The binder covers a surface formed by helical stretches and a neighboring proline-containing loop. Lysines and arginines are common here, with a few acidic residues between them and patches of greasy side chains alongside. A binder therefore has two kinds of chemistry to work with: charge, and hydrophobic or aromatic packing. The target is a DUF5655 domain-containing protein, shown here as a sequence that may be one domain of it.

Target sequence: MSEELSDFFALPPFKADEALVKLRRDLRELKPLAEKGTGELVRFEWKGLPVIELSLQAGDKPALAVSLAKKPSQRPDWLKQTLSSSADVRKWLDELKRSLKRWDDED

The binder is an antibody Fv, with a heavy and a light variable domain, each numbered sequentially from its own first residue.

Starting design: VH: EVQLVESGGGLVQPGRSLRLSCAASGFTFGDYTMHWVRQVPGKGLEWVSGILDFSDYTGYVKSVKGRFTISRDNAKNSLYLQMNSLRAEDTALYYCVKTDFYGVRDDDYGSWGQGTLVTVSS VL: DIQMTQSPSTLSASVGDRVTITCRASQSDYSGFAWYQQKPGKAPKFLIYKDSDSQRGTPSRFSGSGDGTEFSLTISSLQPDDFATYYCLEDNESYLTFGQGTKVEIK

The predicted pose of the binder on its target:
Amino acid sequence: MSEELSDFFALPPFKADEALVKLRRDLRELKPLAEKGTGELVRFEWKGLPVIELSLQAGDKPALAVSLAKKPSQRPDWLKQTLSSSADVRKWLDELKRSLKRWDDED
Amino acid sequence: EVQLVESGGGLVQPGRSLRLSCAASGFTFGDYTMHWVRQVPGKGLEWVSGILDFSDYTGYVKSVKGRFTISRDNAKNSLYLQMNSLRAEDTALYYCVKTDFYGVRDDDYGSWGQGTLVTVSS
Amino acid sequence: DIQMTQSPSTLSASVGDRVTITCRASQSDYSGFAWYQQKPGKAPKFLIYKDSDSQRGTPSRFSGSGDGTEFSLTISSLQPDDFATYYCLEDNESYLTFGQGTKVEIK
């Protein structure tokens, strides 16, 4: 890669705490999700059923711990991931949007 | 209704300065990343500069870095571009653009203003 | 200056035709991606984010598709109002990149 391309593509470092704030803000706008609870574990429900859990990963590395329900239920099977880049977050959001569409179609 | 209104363009000589403004309304300004994008009439689009919504991180295309400064005032719902040491190749229509990096808020993604014309000529 | 590969540059078609425009994203990481329509003397107008269904204010004849780095915009039945130039946009968080544009001409 030339020096010119690397200078042009200098991206900000990933900041998991900022990403969490942005995700909470954005998910609050994504119907029919509803935020529930308080504290460090951020939770969202789909039509009263738990489907999303987000938290900052413990440790020195900037990362988000995220869980997405395989299907909405009172005690769902969780898909767990660690997100450590903006690209990871965008990929997870695309999976979430696909899940929301699937759940809406099956409802 | 989302509105973005650019102003401050005009005809200037090379080496001079201009300050562009973009007045925003119809959305929570501080929640969005803002950009300046320019277009030579009849040509394609070129990203010029951006400023993130949360960390005030700024970026510039190589050809304007060191000459242009992007800034925002969230209390006034305004975006700015200070353009110093203007060159003939800076001649373009300058657009104010809002984006949502994650794309979750699709209804508000990627709104553009009408643009303000900057002409740099002797 | 990095520019996405967008094709074709010019497309001539009749009313009622199905047309497809393609873009290849400039990065290997997962990026935001959007399609815009621009008519002469007007600002670009947002059409579709990635492979979403048509958005509010976008006619249902417009659809997006894609699989990470390659995206397509399809107009299922071209109308006279669709005469315009179309741009793809890649959102990399701190900067944007654009395709060269596709001018759609109605025969």

Every structure and every effect on binding described here was computed by a structure prediction model; nothing was measured.

In the starting model, heavy CDR-H3 lies against target residues K22, S86, V89 and R90, with F101 and Y102 at its center. Heavy CDR-H2 reaches P12, E18 and K22, and the light chain borders R90, K91 and the loop around L11. Each round tried one or more substitutions on the best design so far.

Round 1 combined two neighboring CDR-H3 substitutions, heavy F101→Y and heavy Y102→G. Predicted affinity was far lower, so the starting design stayed in place. F101 had packed against target S86 and R90 and made a backbone hydrogen bond to R90, while Y102 had covered K22 and V89. The new Y101 took over contacts with K22, V89 and R90, but G102 kept only a backbone hydrogen bond to K97. Glycine has no side chain to pack with, which may be part of the loss, though the pair cannot be separated.

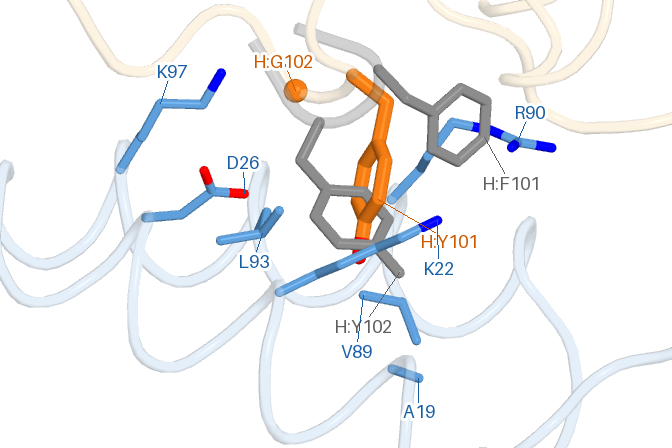
Heavy F101→Y and Y102→G near target K22, V89, R90 and K97, with the old side chains in gray, the new ones in orange and the target's residues in blue. Here and below, any dashes link polar atoms that lie close in one sampled model; a bond that most other predictions lack is treated as absent in the text.

Round 2 made a single substitution in CDR-H3, heavy F101→M. Computed binding went down, and the starting design was kept. Phenylalanine's packing on target S86 and R90 shrank to slight contact with K22, S86 and R90, and its backbone hydrogen bond to R90 disappeared. Methionine is hydrophobic but not aromatic, so it was probably a poorer partner for this patch.

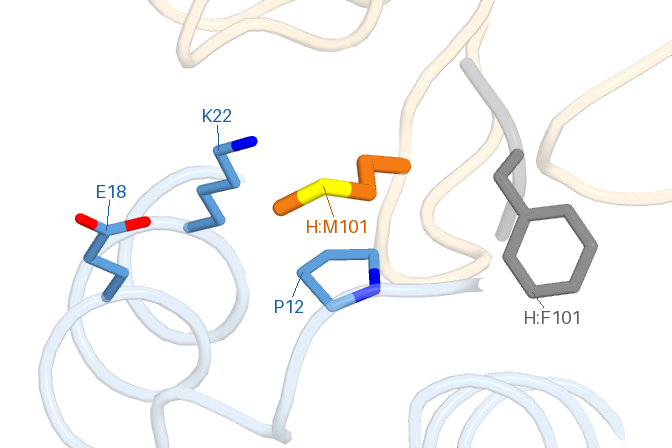
Heavy F101→M near target K22, E18 and P12, with the old binder laid onto the new pose.

Round 3 paired heavy F54→A in CDR-H2 with heavy D106→Y in CDR-H3. The pair was predicted to be deleterious and was not carried forward. F54 had rested on target E18, V21 and K22, and D106 had formed a salt bridge with K97; neither replacement held a lasting contact. Alanine is much smaller than phenylalanine, and tyrosine has no negative charge to offer K97, so either change could have contributed.

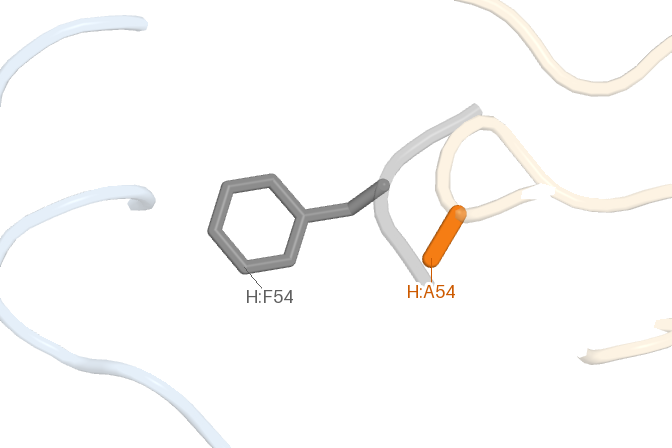
Heavy F54→A with the old binder laid onto the new pose, where no target residue is close enough to be drawn.

Round 4 joined heavy D100→L in CDR-H3 with light S31→G in CDR-L1. Predicted affinity fell by a large margin, leaving the starting design as the best. D100 had sat near target D26, a like charge, so its removal might have looked harmless. L100 made only slight contact with R90, G31 made no steady contact, and the neighboring F101 lost its backbone hydrogen bond to R90. These contacts do not fully explain so large a drop.

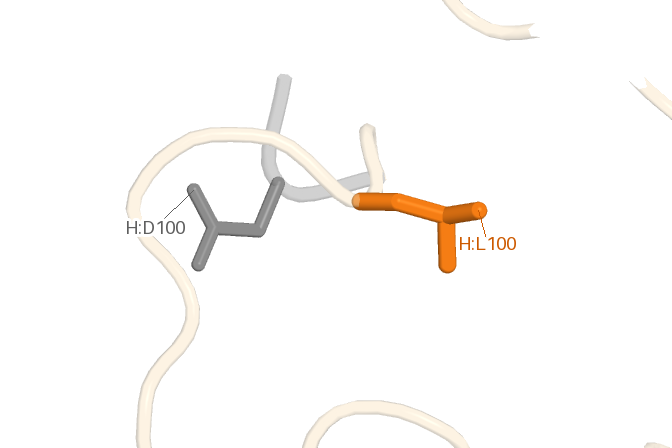
Heavy D100→L with the old binder laid onto the new pose, where no target residue is close enough to be drawn.

Round 5 brought together heavy D53→S in CDR-H2, light S31→G in CDR-L1 and light Y95→S in CDR-L3. As a set they were expected to reduce affinity, and the starting design remained. D53 had formed salt bridges with target K22 and R25, and Y95 had packed against F8 and F9; both serines lost those contacts. G31 still made slight contact with R90, much as S31 had. Serine is uncharged and small, which fits the lost contacts, but the round does not show which substitution mattered.

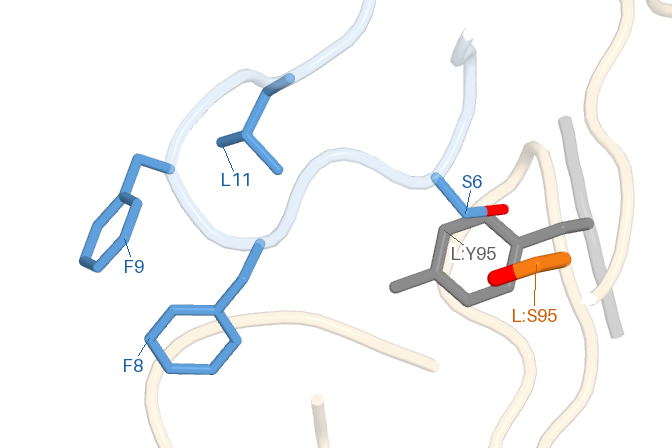
Light Y95→S near target S6, F8, F9 and L11.

Round 6 changed one CDR-H3 residue, heavy Y102→R. Computed binding went down, and the substitution was dropped. Tyrosine had packed on target K22 and V89. Arginine gained a salt bridge with D26 and lay against K22 and L93, but it also placed a positive charge beside positive K22. That repulsion, together with the lost aromatic ring, may have outweighed the new salt bridge.

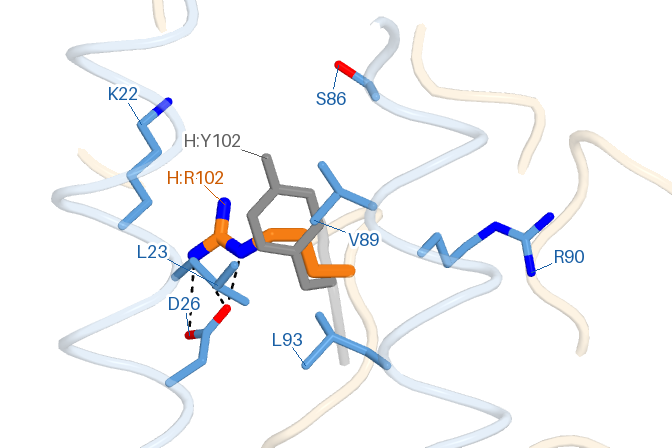
Heavy Y102→R among target K22, D26, V89 and L93.

Round 7 tested light S94→I in CDR-L3. It was predicted to be neutral, so the starting design stayed. S94 had made only slight contact with target A10, L11 and P12, whereas I94 settled against P12. The extra hydrophobic contact apparently added little.

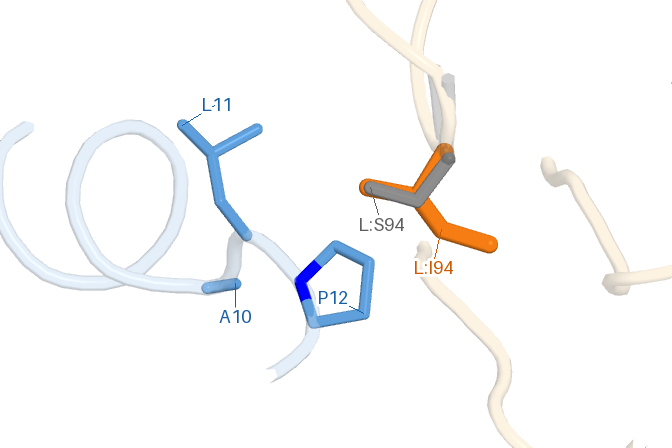
Light S94→I near target A10, L11 and P12.

Round 8 put heavy Y102→F in CDR-H3 together with light S94→R in CDR-L3. Predicted affinity was lower, and neither substitution was kept. F102 still covered target K22 and V89 and added S86, while R94 packed on F8 and L11. One neighboring contact, between heavy F54 and V21, was lost. On paper the interface looks no poorer, so the contacts leave this result largely unexplained.

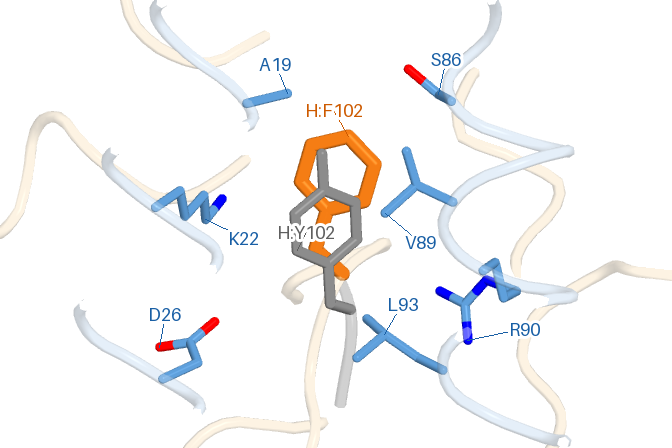
Heavy Y102→F among target K22, S86, V89 and L93.

Round 9 combined light G32→R in CDR-L1 with light S94→Y in CDR-L3. Computed binding went up, and this pair became the best design so far. G32 had made slight contact with target R90; R32 packed along it despite the like charges. Y94 packed on L11 and P12, where serine had done little. Several hydrogen bonds around R90 were rearranged too. The larger side chains probably covered more of the target, but the gain belongs to the pair.

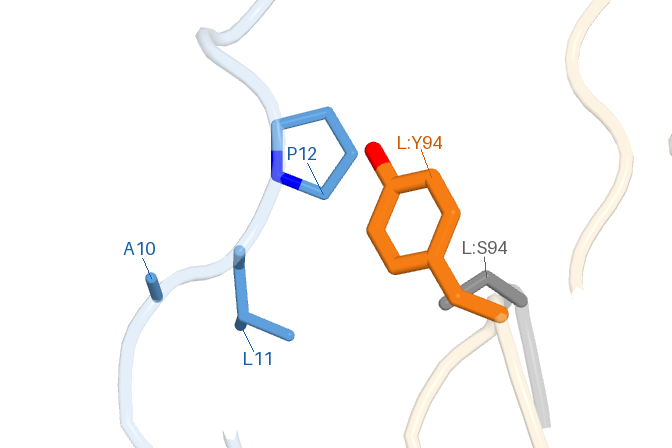
Light S94→Y near target A10, L11 and P12.

Round 10 introduced heavy F101→E in CDR-H3. Predicted affinity was far lower, and the design from round 9 held its place. Phenylalanine had packed on target S86, A87 and R90. Glutamate turned instead to K22, forming a salt bridge, while the whole pose shifted and heavy D106 lost its salt bridge with K97. One new charge pair evidently did not make up for the lost aromatic packing.

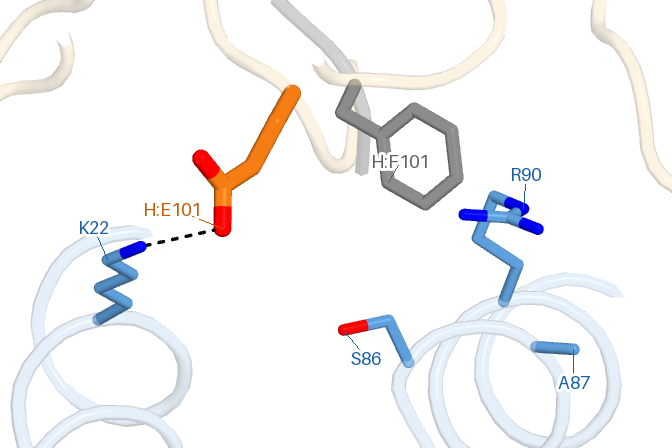
Heavy F101→E near target K22, S86, A87 and R90.

Round 11 made the single CDR-H3 substitution heavy Y102→W. It was predicted to be beneficial and was carried forward. Tyrosine had packed on target K22, S86, V89 and L93. Tryptophan kept K22, V89 and L93, reached A19, L23 and R90 as well, and hydrogen-bonded to both the side chain and the backbone of S86. The salt bridge between heavy D106 and K97 was lost along the way. A larger aromatic surface is the likely reason for the gain.

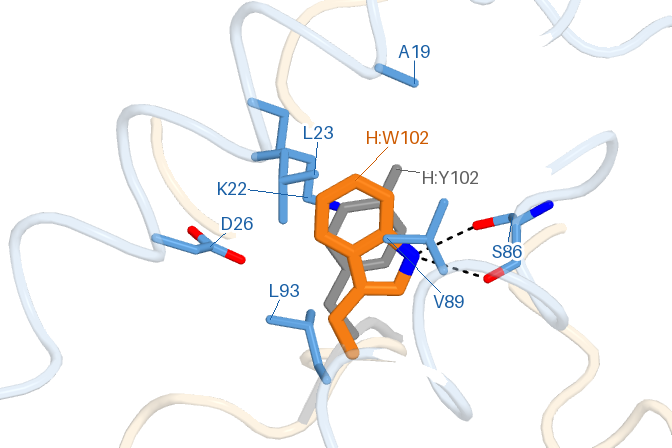
Heavy Y102→W among target A19, K22, L23, S86, V89 and L93.

Round 12 gathered heavy D53→E and heavy S55→V, both in CDR-H2, with light Y95→R in CDR-L3. Computed binding rose again, and all three were carried forward. E53 gave up the salt bridges of D53 with target K22 and R25, and R95 made no steady contact. V55, however, packed on P12 and F14, where S55 had only brushed K15 and E18. The pose also shifted, bringing heavy D31 into contact with K22. Valine's hydrophobic match to the loop may have helped, but the three were never tested apart.

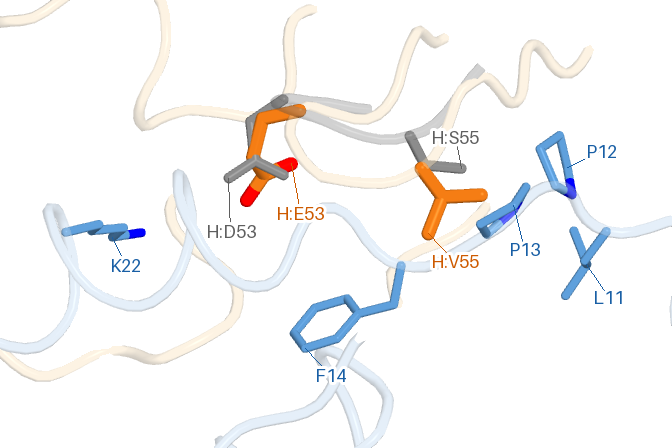
Heavy D53→E and S55→V near target P12, F14 and K22, with the old binder laid onto the new pose.

Round 13 joined heavy F101→Y and heavy W102→E in CDR-H3 with light Y30→I in CDR-L1. The set was expected to reduce affinity severely, so the round 12 design stayed. Y101 and I30 held no steady contact, ending the backbone hydrogen bonds that F101 and Y30 had made to target R90. E102 touched R90 and L93 but abandoned the wide patch W102 had covered. Swapping a large aromatic for a charged side chain there probably hurt, though the blame may be shared.

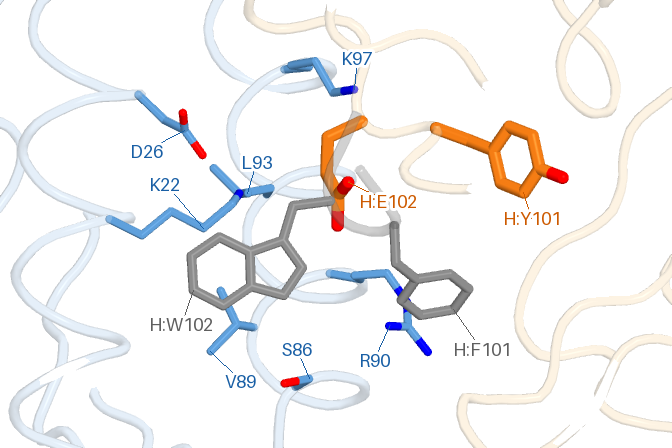
Heavy F101→Y and W102→E among target K22, V89, R90, L93 and K97.

Round 14 replaced one CDR-L1 residue, light Y30→W. Predicted affinity was about the same, and the substitution was not adopted. W30 kept the backbone hydrogen bond to target R90 but lost the packing on K91. One aromatic seems to serve about as well as the other here.

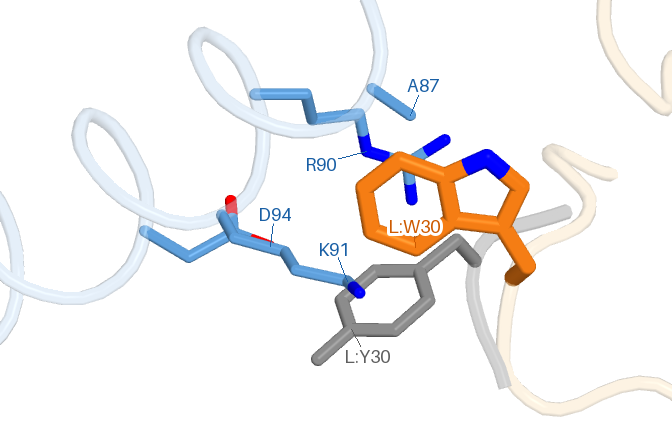
Light Y30→W near target A87, R90, K91 and D94.

Round 15 combined heavy E53→D in CDR-H2, heavy D100→Y in CDR-H3 and light S31→Q in CDR-L1. Together they were predicted to be strongly deleterious, and the best design so far was unchanged. D53 regained a salt bridge with target K22, but D100 gave up its own. Y100 instead packed on K22 and D26 and hydrogen-bonded to D26, while Q31 found no steady contact. The pose shifted, and heavy D31 lost its contacts with K22. Losing the negative charge at position 100 may have contributed.

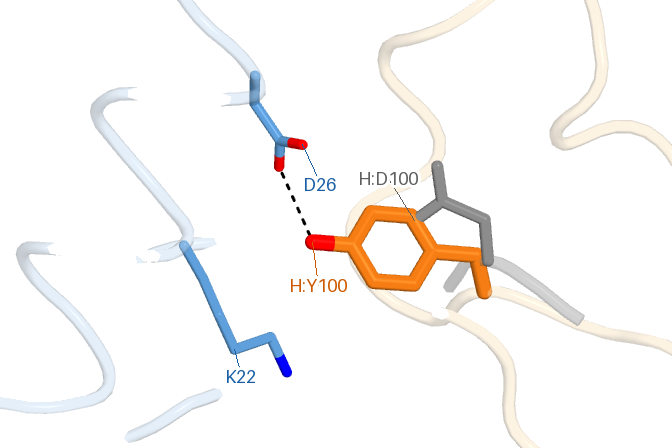
Heavy D100→Y near target K22 and D26.

Round 16 brought in heavy D31→Y in CDR-H1, heavy V55→S in CDR-H2 and light R32→Y in CDR-L1. Predicted affinity dropped sharply, and none was kept. D31 had formed a salt bridge with target R25 and a backbone hydrogen bond to K22; Y31 made only slight contact there. S55 lost the packing on P12 and F14, while Y32 still packed on R90. The pose shifted as well. Lost charge pairing and lost hydrophobic contact are both plausible causes.

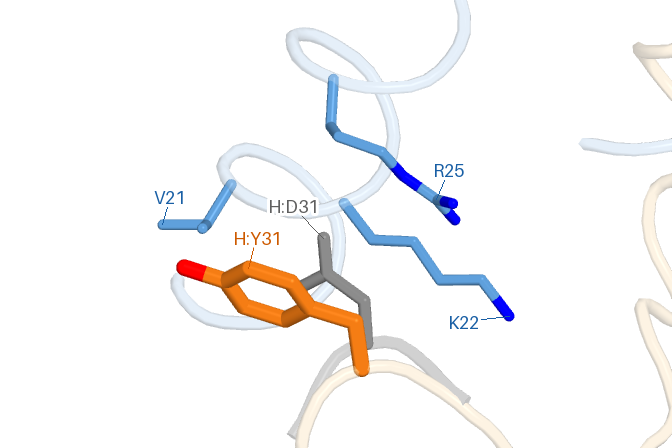
Heavy D31→Y near target V21, K22 and R25.

The best design overall was therefore the one from round 12, with predicted affinity far higher than the starting design's. It carries heavy D53→E, S55→V and Y102→W, and light G32→R, S94→Y and Y95→R.

Final design: VH: EVQLVESGGGLVQPGRSLRLSCAASGFTFGDYTMHWVRQVPGKGLEWVSGILEFVDYTGYVKSVKGRFTISRDNAKNSLYLQMNSLRAEDTALYYCVKTDFWGVRDDDYGSWGQGTLVTVSS VL: DIQMTQSPSTLSASVGDRVTITCRASQSDYSRFAWYQQKPGKAPKFLIYKDSDSQRGTPSRFSGSGDGTEFSLTISSLQPDDFATYYCLEDNEYRLTFGQGTKVEIK

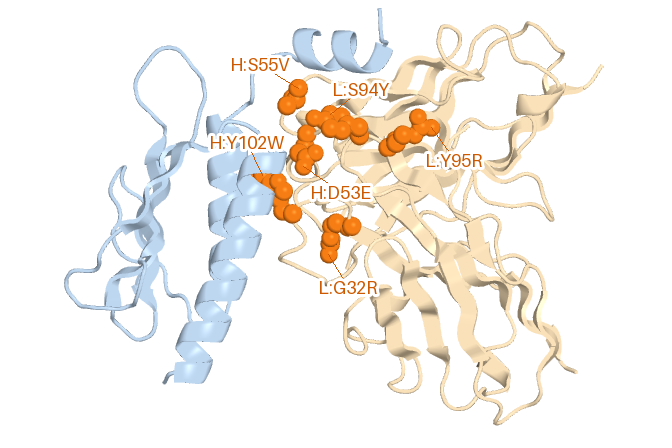
The whole final complex, with the target in pale blue, the binder in pale orange and the side chains that differ from the start as orange spheres.

What this target wants, according to the predictions, is first of all a strongly aromatic CDR-H3. Heavy 102 favors a large aromatic, with tryptophan best, over the patch formed by A19, K22, L23, V89 and L93; arginine did worse there, as did sets containing glycine or glutamate. Heavy 101 favors phenylalanine beside R90: methionine and glutamate each lowered computed binding alone, and tyrosine appeared only in sets that failed badly.

Around that core, the basic residues K22 and R25 appear to favor acids at heavy 100 and 31, although replacements there were tried only alongside other changes. With the same caution, CDR-H2 seems to want phenylalanine at 54 and a hydrophobic residue such as valine at 55, facing P12 and F14. Heavy 53 gave no clear rule.

On the light chain, tyrosine or tryptophan suits position 30, and the favored design has arginine at 32 and tyrosine at 94, a pair that was never separated. Light 95 may tolerate change, since the favored design has no steady contact there. The main things to avoid are trading the CDR-H3 aromatics for small or charged side chains, and assuming that one new salt bridge will repay lost packing.